# Designing a nanobody against TsaE

The target was the tRNA threonylcarbamoyladenosine biosynthesis protein TsaE from Clostridia.

Target sequence: MSEVTRFMTHGQEETIALASAVAQMLAPGDTVLLHGDLGAGKSVFARGLGRGLGVTGAMPSPTFVLLIPHEGRVPFYHYDLYRISDPDEFEQAGLDEFIGGDGVAAVEWPEMADLDVEPALTVTIERTDDDDAARVISIVNAGVKGYNPEALSRWRTEA

Starting nanobody, numbered sequentially along the chain: QVQLAESGGGLVQAGGSLRLSCAASGRTSSIFNMGWFRQAPGKERDFVAGIRLSSGNTYYADSVKGRFTITRDNYKNTLYLQMDSLKPEDTAVYYCKGTLKLGSRWKIVQVWGQGTLVTVSS

Predicted structure:
């Protein structure tokens, strides 16, 4: 259950493809928590999730509005909590309303709200030293029933 | 800790109605979302309907819109699902789910009831 699965992507399109495959495994009530340094690819991964859920419109960054809802095969709630300085701000803005409900949430910078959610996939995206286009993507599953890393084998790595 | 207990399932003919109940007990003030899911034999658990307790906003899967109604009785801490115009495809075990906010940090967890069987015969 708490085992880490690791993947490697080369460029944004591969990251989008991996995220799209992960999205096929998600159901209403599931959350994806996205960690990584600024510029690591969290927003690229989130766009991949949206595409995998059937979102067809623009997916602008929610950094300033904190949350942008989208329509896919289920609602897709894209959060970016980068600018939150106080975990209470998350509740005061009513942002908790969409977690664990009728759709899927993807949360960039969840640590800014001290956010700890189940069921969730925790996705950590890291750069590599030797290839600026490469990303190591680590996924920890906490109770997402549909998560099947065998279906992601073409990106699997031991790194 | 929160416990959820469903009741009201049973056998009904197509076109009929049932009302499911979900009684919440324990530290119910920590619940901020509630909803209904269902699982047909051999299938994954599917979302049916939900309610955001703070706003009262309700949400429905497309397959049940216009036929099912979710409501809540705050005094009894009970969630209801009124199911009208039932179809054989609605046959499933129905589960109540609560989403909880725990502690001073944003720890969000989910709790499930035991399930109640609804069988819709043709």
């Amino acid at each position: 259950m708490s085992e880490v699965t690791r993947f490697m992507t080369h460029g944004q399109e591969e990251t989008i493809a991996l995220a799209s495959a992960v999205a096929q495994m998600l159901a209403p009530g599931d959350t994806v928590l996205l960690h990584g340094d600024l510029g690591a690819g969290k927003s690229v991964f989130a766009r991949g999730l949206g595409r995998g859920l059937g979102v067809t419109g623009a997916m602008p960054s929610p950094t300033f509005v904190l949350l942008i809802p989208h329509e896919g095969r289920v609602p897709f709630y894209h959060y970016d909590l980068y600018r939150i300085s106080d975990p209470d701000e998350f509740e005061q803005a009513g942002l908790d309303e969409f977690i664990g409900g009728d759709g899927v949430a993807a949360v960039e910078w969840p640590e800014m709200a001290d956010l700890d959610v189940e069921p969730a996939l925790t996705v950590t995206i890291e750069r590599t030293d030797d290839d600026d286009a490469a990303r190591v993507i680590s996924i920890v599953n906490a109770g997402v029933k549909g998560y099947n890393p065998e279906a992601l084998s073409r990106w699997r790595t031991e790194a | 800790q929160v416990q959820l207990a469903e009741s009201g399932g049973g056998l009904v003919q197509a076109g009929g109605s049932l009302r499911l109940s979900c009684a919440a007990s324990g530290r119910t003030s920590s619940i901020f979302n509630m909803g209904w899911f269902r699982q047909a034999p051999g299938k994954e658990r599917d979302f049916v309907a939900g309610i955001r307790l703070s706003s009262g906003n309700t949400y429905y899967a497309d397959s049940v819109k216009g036929r099912f109604t979710i409501t809540r009785d705050n005094y009894k801490n009970t969630l209801y699902l009124q199911m009208d115009s039932l179809k054989p495809e609605d046959t499933a075990v129905y589960y109540c789910k609560g989403t909880l906010k725990l502690g001073s940090r944003w720890k969000i967890v989910q709790v499930w009831g035991q399930g109640t069987l609804v069988t819709v015969s043709s």

All structures and binding effects below are computed predictions, not measurements.

## Variant 1: Q110→H

The predicted change in binding for Q110→H was a decrease. This CDR3 mutation exchanged a flexible amide for an imidazole ring. Neither the starting nanobody nor the variant could be placed reliably on the target, so contacts could not explain the loss. The start remained the running best.

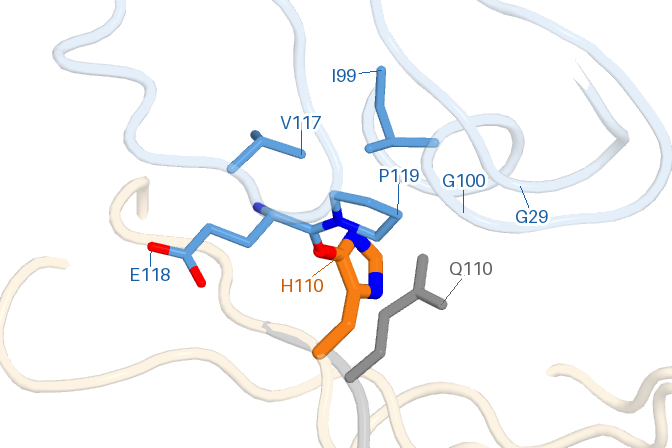
Q110→H near target G29, E118 and P119, with the old side chain gray, the new one orange and target residues blue. Only one of the repeated predictions is pictured each time, with dashes for its possible hydrogen bonds; the description keeps to bonds found in a majority of the models.

## Variant 2: K97→T + K101→N + R105→F

Together, these mutations made predicted binding weaker and were dropped. They removed three positive charges from CDR3, which might be costly against an acidic surface, but the binding mode was too uncertain to support that explanation.

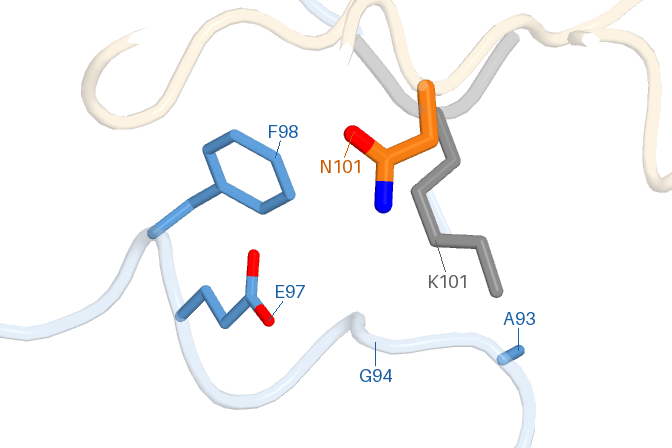
K101→N near target G94, E97 and F98, with the old binder superposed on the new pose.

## Variant 3: F32→L + T99→Y + R105→M

With the running best as the baseline, this combination lowered predicted affinity and was discarded. CDR1 lost an aromatic ring, while CDR3 gained one and lost a charge. No dependable pose emerged, and the three effects could not be separated.

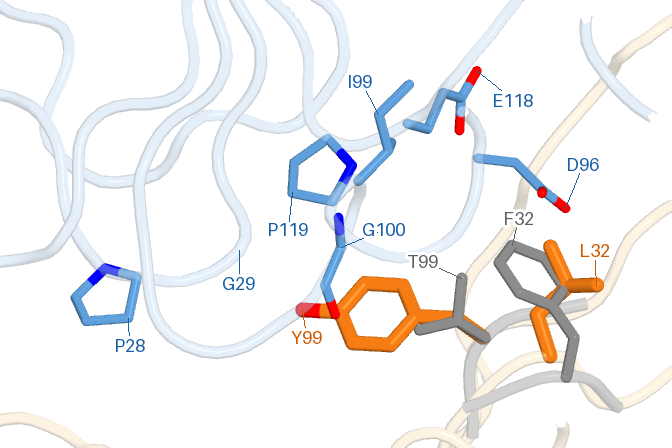
T99→Y and F32→L near target P28, D96, I99 and G100.

## Variant 4: N33→F

For N33→F, the computed change in binding was essentially nil. Replacing a small polar CDR1 side chain with a large hydrophobic one left the docking unresolved, so the result said little about this position's preferences. The nanobody kept N33.

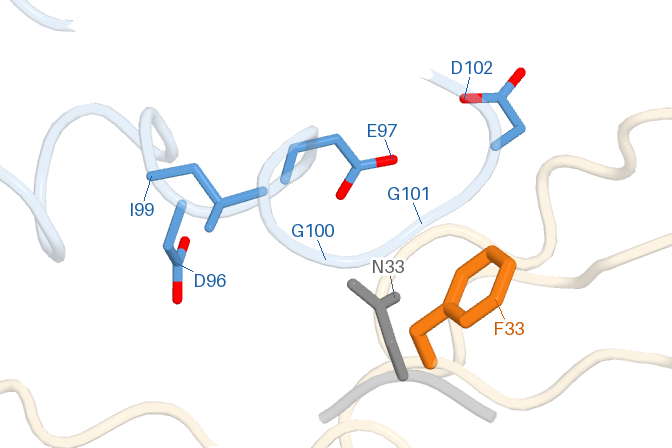
N33→F near target D96, E97 and I99.

## Variant 5: N33→D + K97→I + R105→Q

This trio made modeled binding weaker and was not retained. It added a negative charge to CDR1 and removed two positive ones from CDR3. Again, there was no trustworthy interface from which to read a cause.

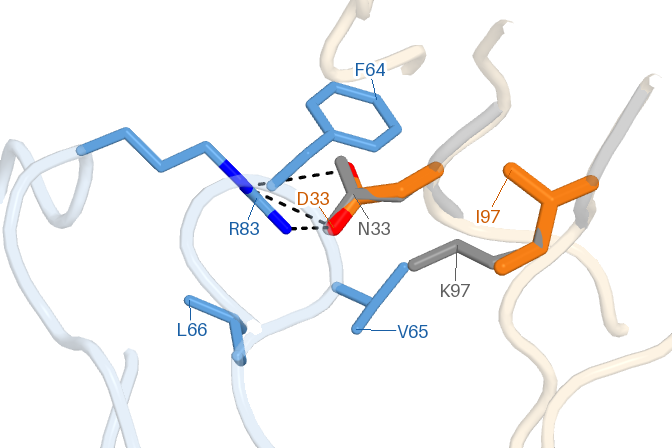
N33→D and K97→I near target F64, V65, L66 and R83, with the old binder overlaid on the new pose.

## Variant 6: F32→G + S55→G

Against the running best, F32→G + S55→G reduced predicted affinity and was set aside. Glycine removes a side chain and frees the backbone, so CDR1 and CDR2 may have become looser, although the models were too uncertain to show it.

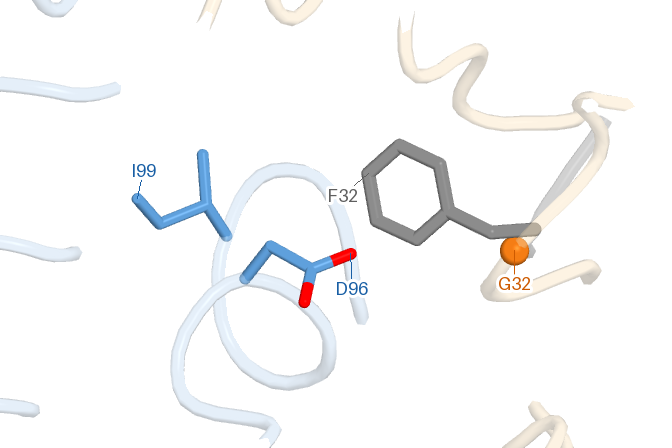
F32→G near target D96 and I99.

## Variant 7: K107→E + Q110→A

The expected effect of this pair on binding was a decrease, and it was rejected. One CDR3 mutation reversed a charge and the other deleted a hydrogen-bonding amide. With the pose still unsettled, neither could be tied to a particular contact.

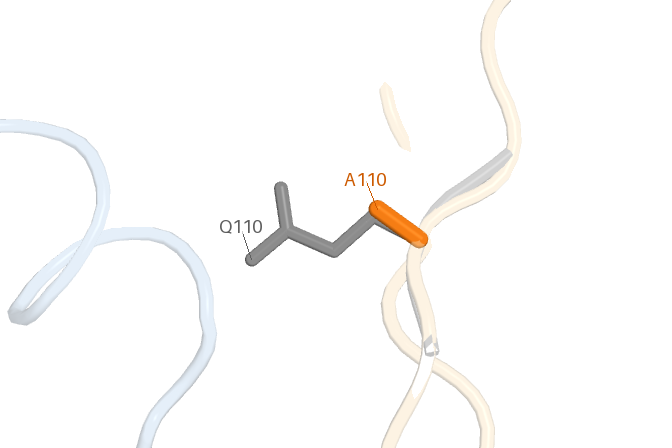
Q110→A, with the old binder superposed on the new pose and no target residue near enough to draw.

## Variant 8: K107→Y

K107→Y made predicted binding weaker, so lysine stayed. Both this variant and the previous one removed the nanobody's positive charge at 107. That suggested the charge was useful, though no reliable contacts were available to confirm it.

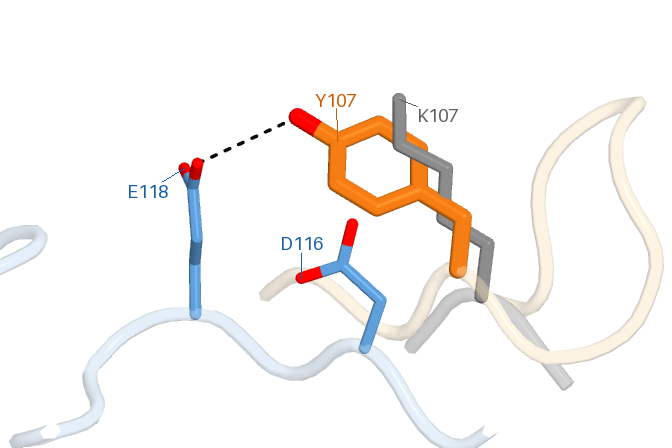
K107→Y near target D116 and E118.

## Variant 9: Y59→L + I108→P

Relative to the running best, still the starting design, this pair lowered computed affinity and was dropped. Leucine lacks the hydroxyl of the CDR2 tyrosine, and proline removes a backbone hydrogen-bond donor from CDR3. Either could have mattered, but the placement remained ambiguous.

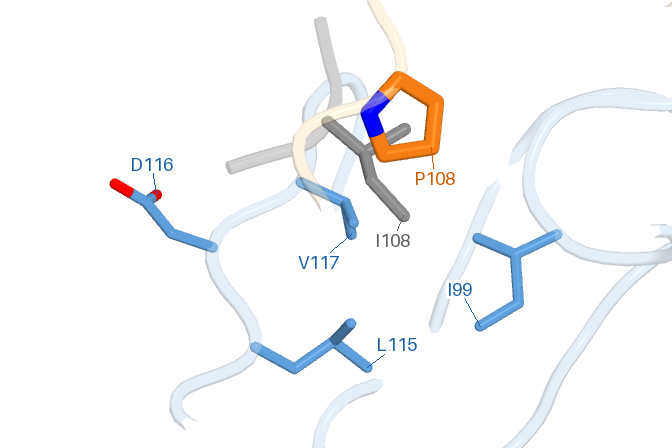
I108→P near target I99, L115, D116 and V117.

## Variant 10: S54→K + W106→Y

The predicted change in binding for S54→K + W106→Y was an increase, and the variant became the running best. The model now gave a credible pose. In CDR2, K54 hydrogen-bonded to the backbone of target E91 and rested against target E97.

In CDR3, Y106 lay against target P87, D88, E91 and L115, with hydrogen bonds to E91 and the P87 backbone. Its own backbone paired with that of target D116. A lysine and a polar aromatic both plausibly suited this acidic patch, but neither was tested alone.

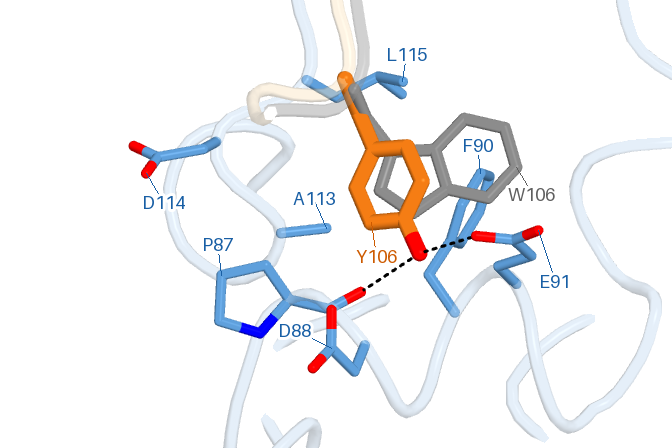
W106→Y near target P87, D88, E91 and L115.

## Variant 11: I108→L

I108→L made modeled binding weaker and was not kept. The nanobody's I108 had nestled against target I99, L115 and V117, while its backbone hydrogen-bonded to the backbones of target D116 and E118. With leucine, the well-defined pose disappeared.

These side chains are isomers, so hydrophobicity alone was evidently insufficient. Isoleucine branches next to the backbone and favors an extended strand, and its particular shape probably served both the packing and the pairing.

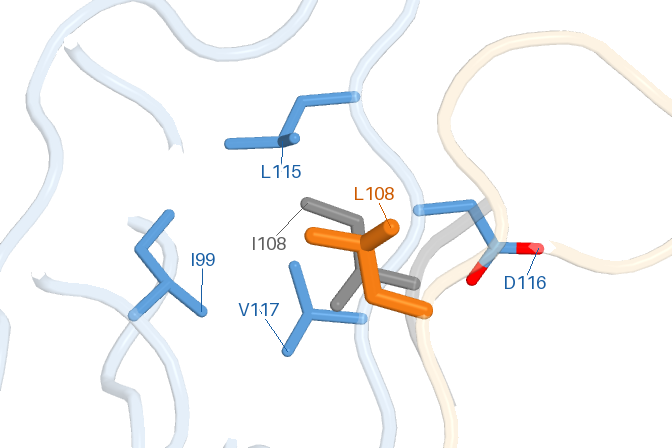
I108→L near target I99, L115, D116 and V117.

## Variant 12: N33→D + I108→V + V109→Q

Compared with the running best, this combination sharply lowered predicted affinity and was discarded. The nanobody's N33 had hydrogen-bonded to the backbone of target E97, I108 had occupied the hydrophobic patch, and V109 had only grazed target E118. Afterward, no pose could be trusted.

Aspartate cannot donate a hydrogen bond as asparagine does, and it would bring negative charge toward an acidic loop. Valine keeps isoleucine's branching but fills less space. Both were plausible costs, though none of the three mutations was isolated.

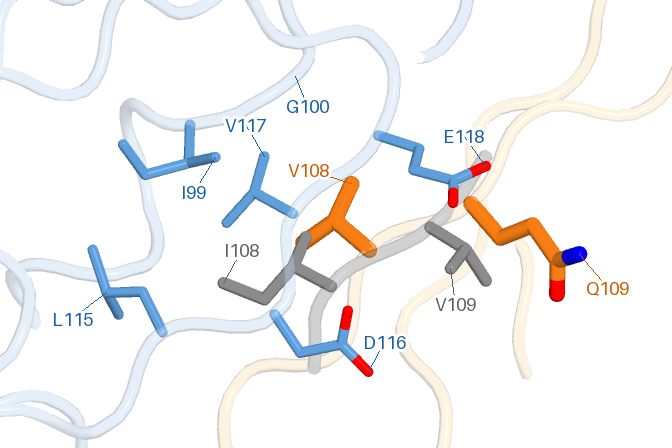
I108→V and V109→Q near target I99, L115, V117 and E118.

## Variant 13: R52→Y

For R52→Y, the computed change in binding was a large increase, making this the running best. In CDR2, R52 had formed a salt bridge with target D102, hydrogen-bonded to the backbone of target E97, and leaned on target E97 and F98. Y52 instead hydrogen-bonded to target D96 and lay against D96 and E97.

Neighboring contacts shifted too. The nanobody's N57 and Y59 gained hydrogen bonds to target E97, and Y59 settled against target F98. Binder F32 lost contact with target E97, while binder K54 and Y106 lost their bonds to the backbones of target E91 and P87, respectively. Tyrosine probably let CDR2 as a whole seat better, outweighing the lost salt bridge.

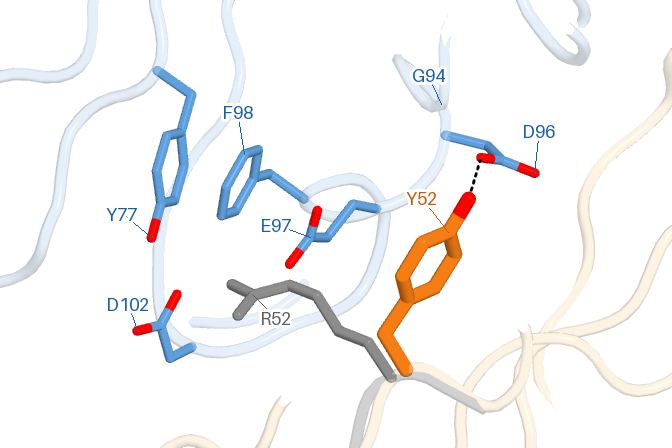
R52→Y near target D96, E97, F98 and D102.

## Variant 14: K54→R + K101→W + Y106→F

These mutations made predicted binding stronger, and all three entered the running best. The nanobody's R54 preserved the salt bridges that K54 had by then formed with target E91 and D96, and added packing against E91.

Binder K101 had formed a salt bridge with target E91. W101 instead covered target F90, E91, D96 and L115 and hydrogen-bonded to D96. Binder Y106 had been supplying that hydrogen bond and the packing on F90, E91 and L115, whereas F106 kept only the backbone pairing with target D116. Tryptophan thus appeared to take over tyrosine's role, although the gain belonged to the set.

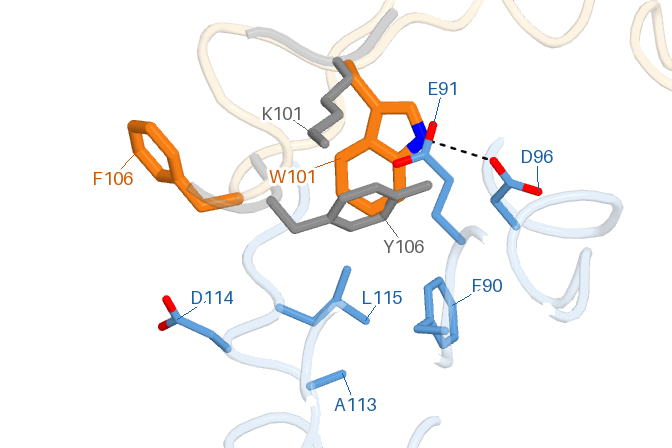
Y106→F and K101→W near target F90, E91, D96 and L115.

## Variant 15: W101→K + Q110→T

Taking the running best as the baseline, W101→K + Q110→T greatly reduced predicted affinity and was rejected. Binder K101 regained its salt bridge with target E91 but lost the tryptophan's broad packing and its hydrogen bond to target D96. Binder F106 picked up contacts with target E91 and L115, apparently without compensating.

The nanobody's Q110 had hydrogen-bonded to the backbone of target G29 and rested on target P119. The shorter threonine merely brushed target E118 and P119. Both positions lost contacts, so neither could take the whole blame.

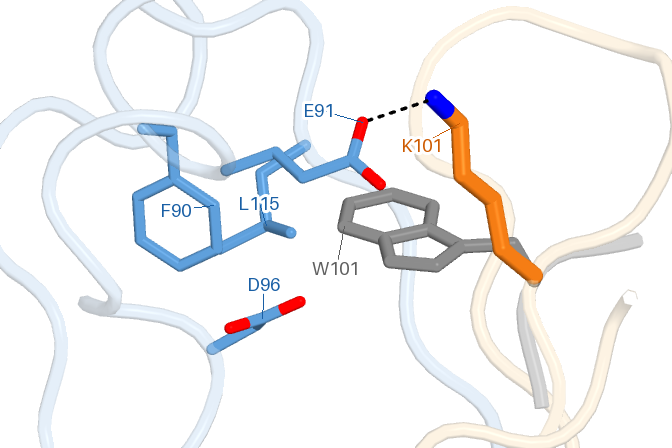
W101→K near target F90, E91, D96 and L115.

## The best design

Variant 14 was the best overall. It differed from the start by R52→Y + S54→R + K101→W + W106→F, had a confidently modeled interface, and was predicted to bind far better.

Final sequence: QVQLAESGGGLVQAGGSLRLSCAASGRTSSIFNMGWFRQAPGKERDFVAGIYLRSGNTYYADSVKGRFTITRDNYKNTLYLQMDSLKPEDTAVYYCKGTLWLGSRFKIVQVWGQGTLVTVSS

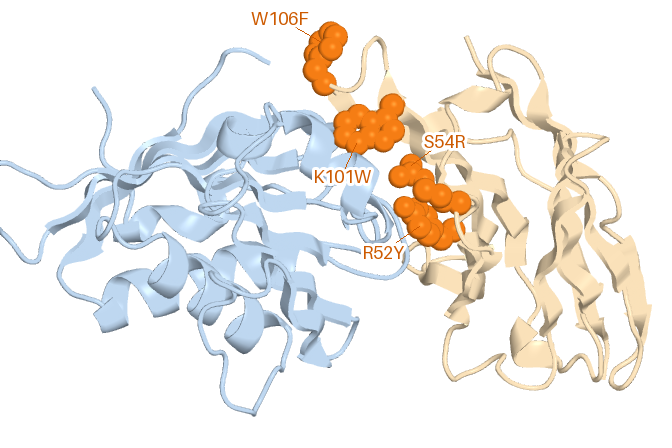
The whole final complex, with the target pale blue, the binder pale orange and side chains that differ from the start as orange spheres.

## What the predictions favor

The predictions favored an extended CDR3 pairing its backbone with target D116 and E118 through binder positions 106 and 108. Isoleucine at 108 fitted against target I99, L115 and V117. Beside it, binder K107 formed a salt bridge with target E118, and binder Q110 reached the backbone of target G29.

Around target E91, D96 and E97, the preferred side chains combined packing with hydrogen-bond donation: tyrosine at binder 52 and 59, arginine at 54, and tryptophan at 101 alongside phenylalanine at 106. Binder N57 also bonded to target E97, while binder N33, K97 and T99 held the target backbone at E97, I99 and G100. Framework F47 added contact with target P28, G101 and D102.

The models argued against reshaping binder I108 or removing the charge at 107 and, less directly, against placing aspartate at 33 or shortening Q110. Positive charge was not a universal answer to this acidic surface: at binder 52 and 101, the best design carried aromatic hydrogen-bond donors in place of salt bridges.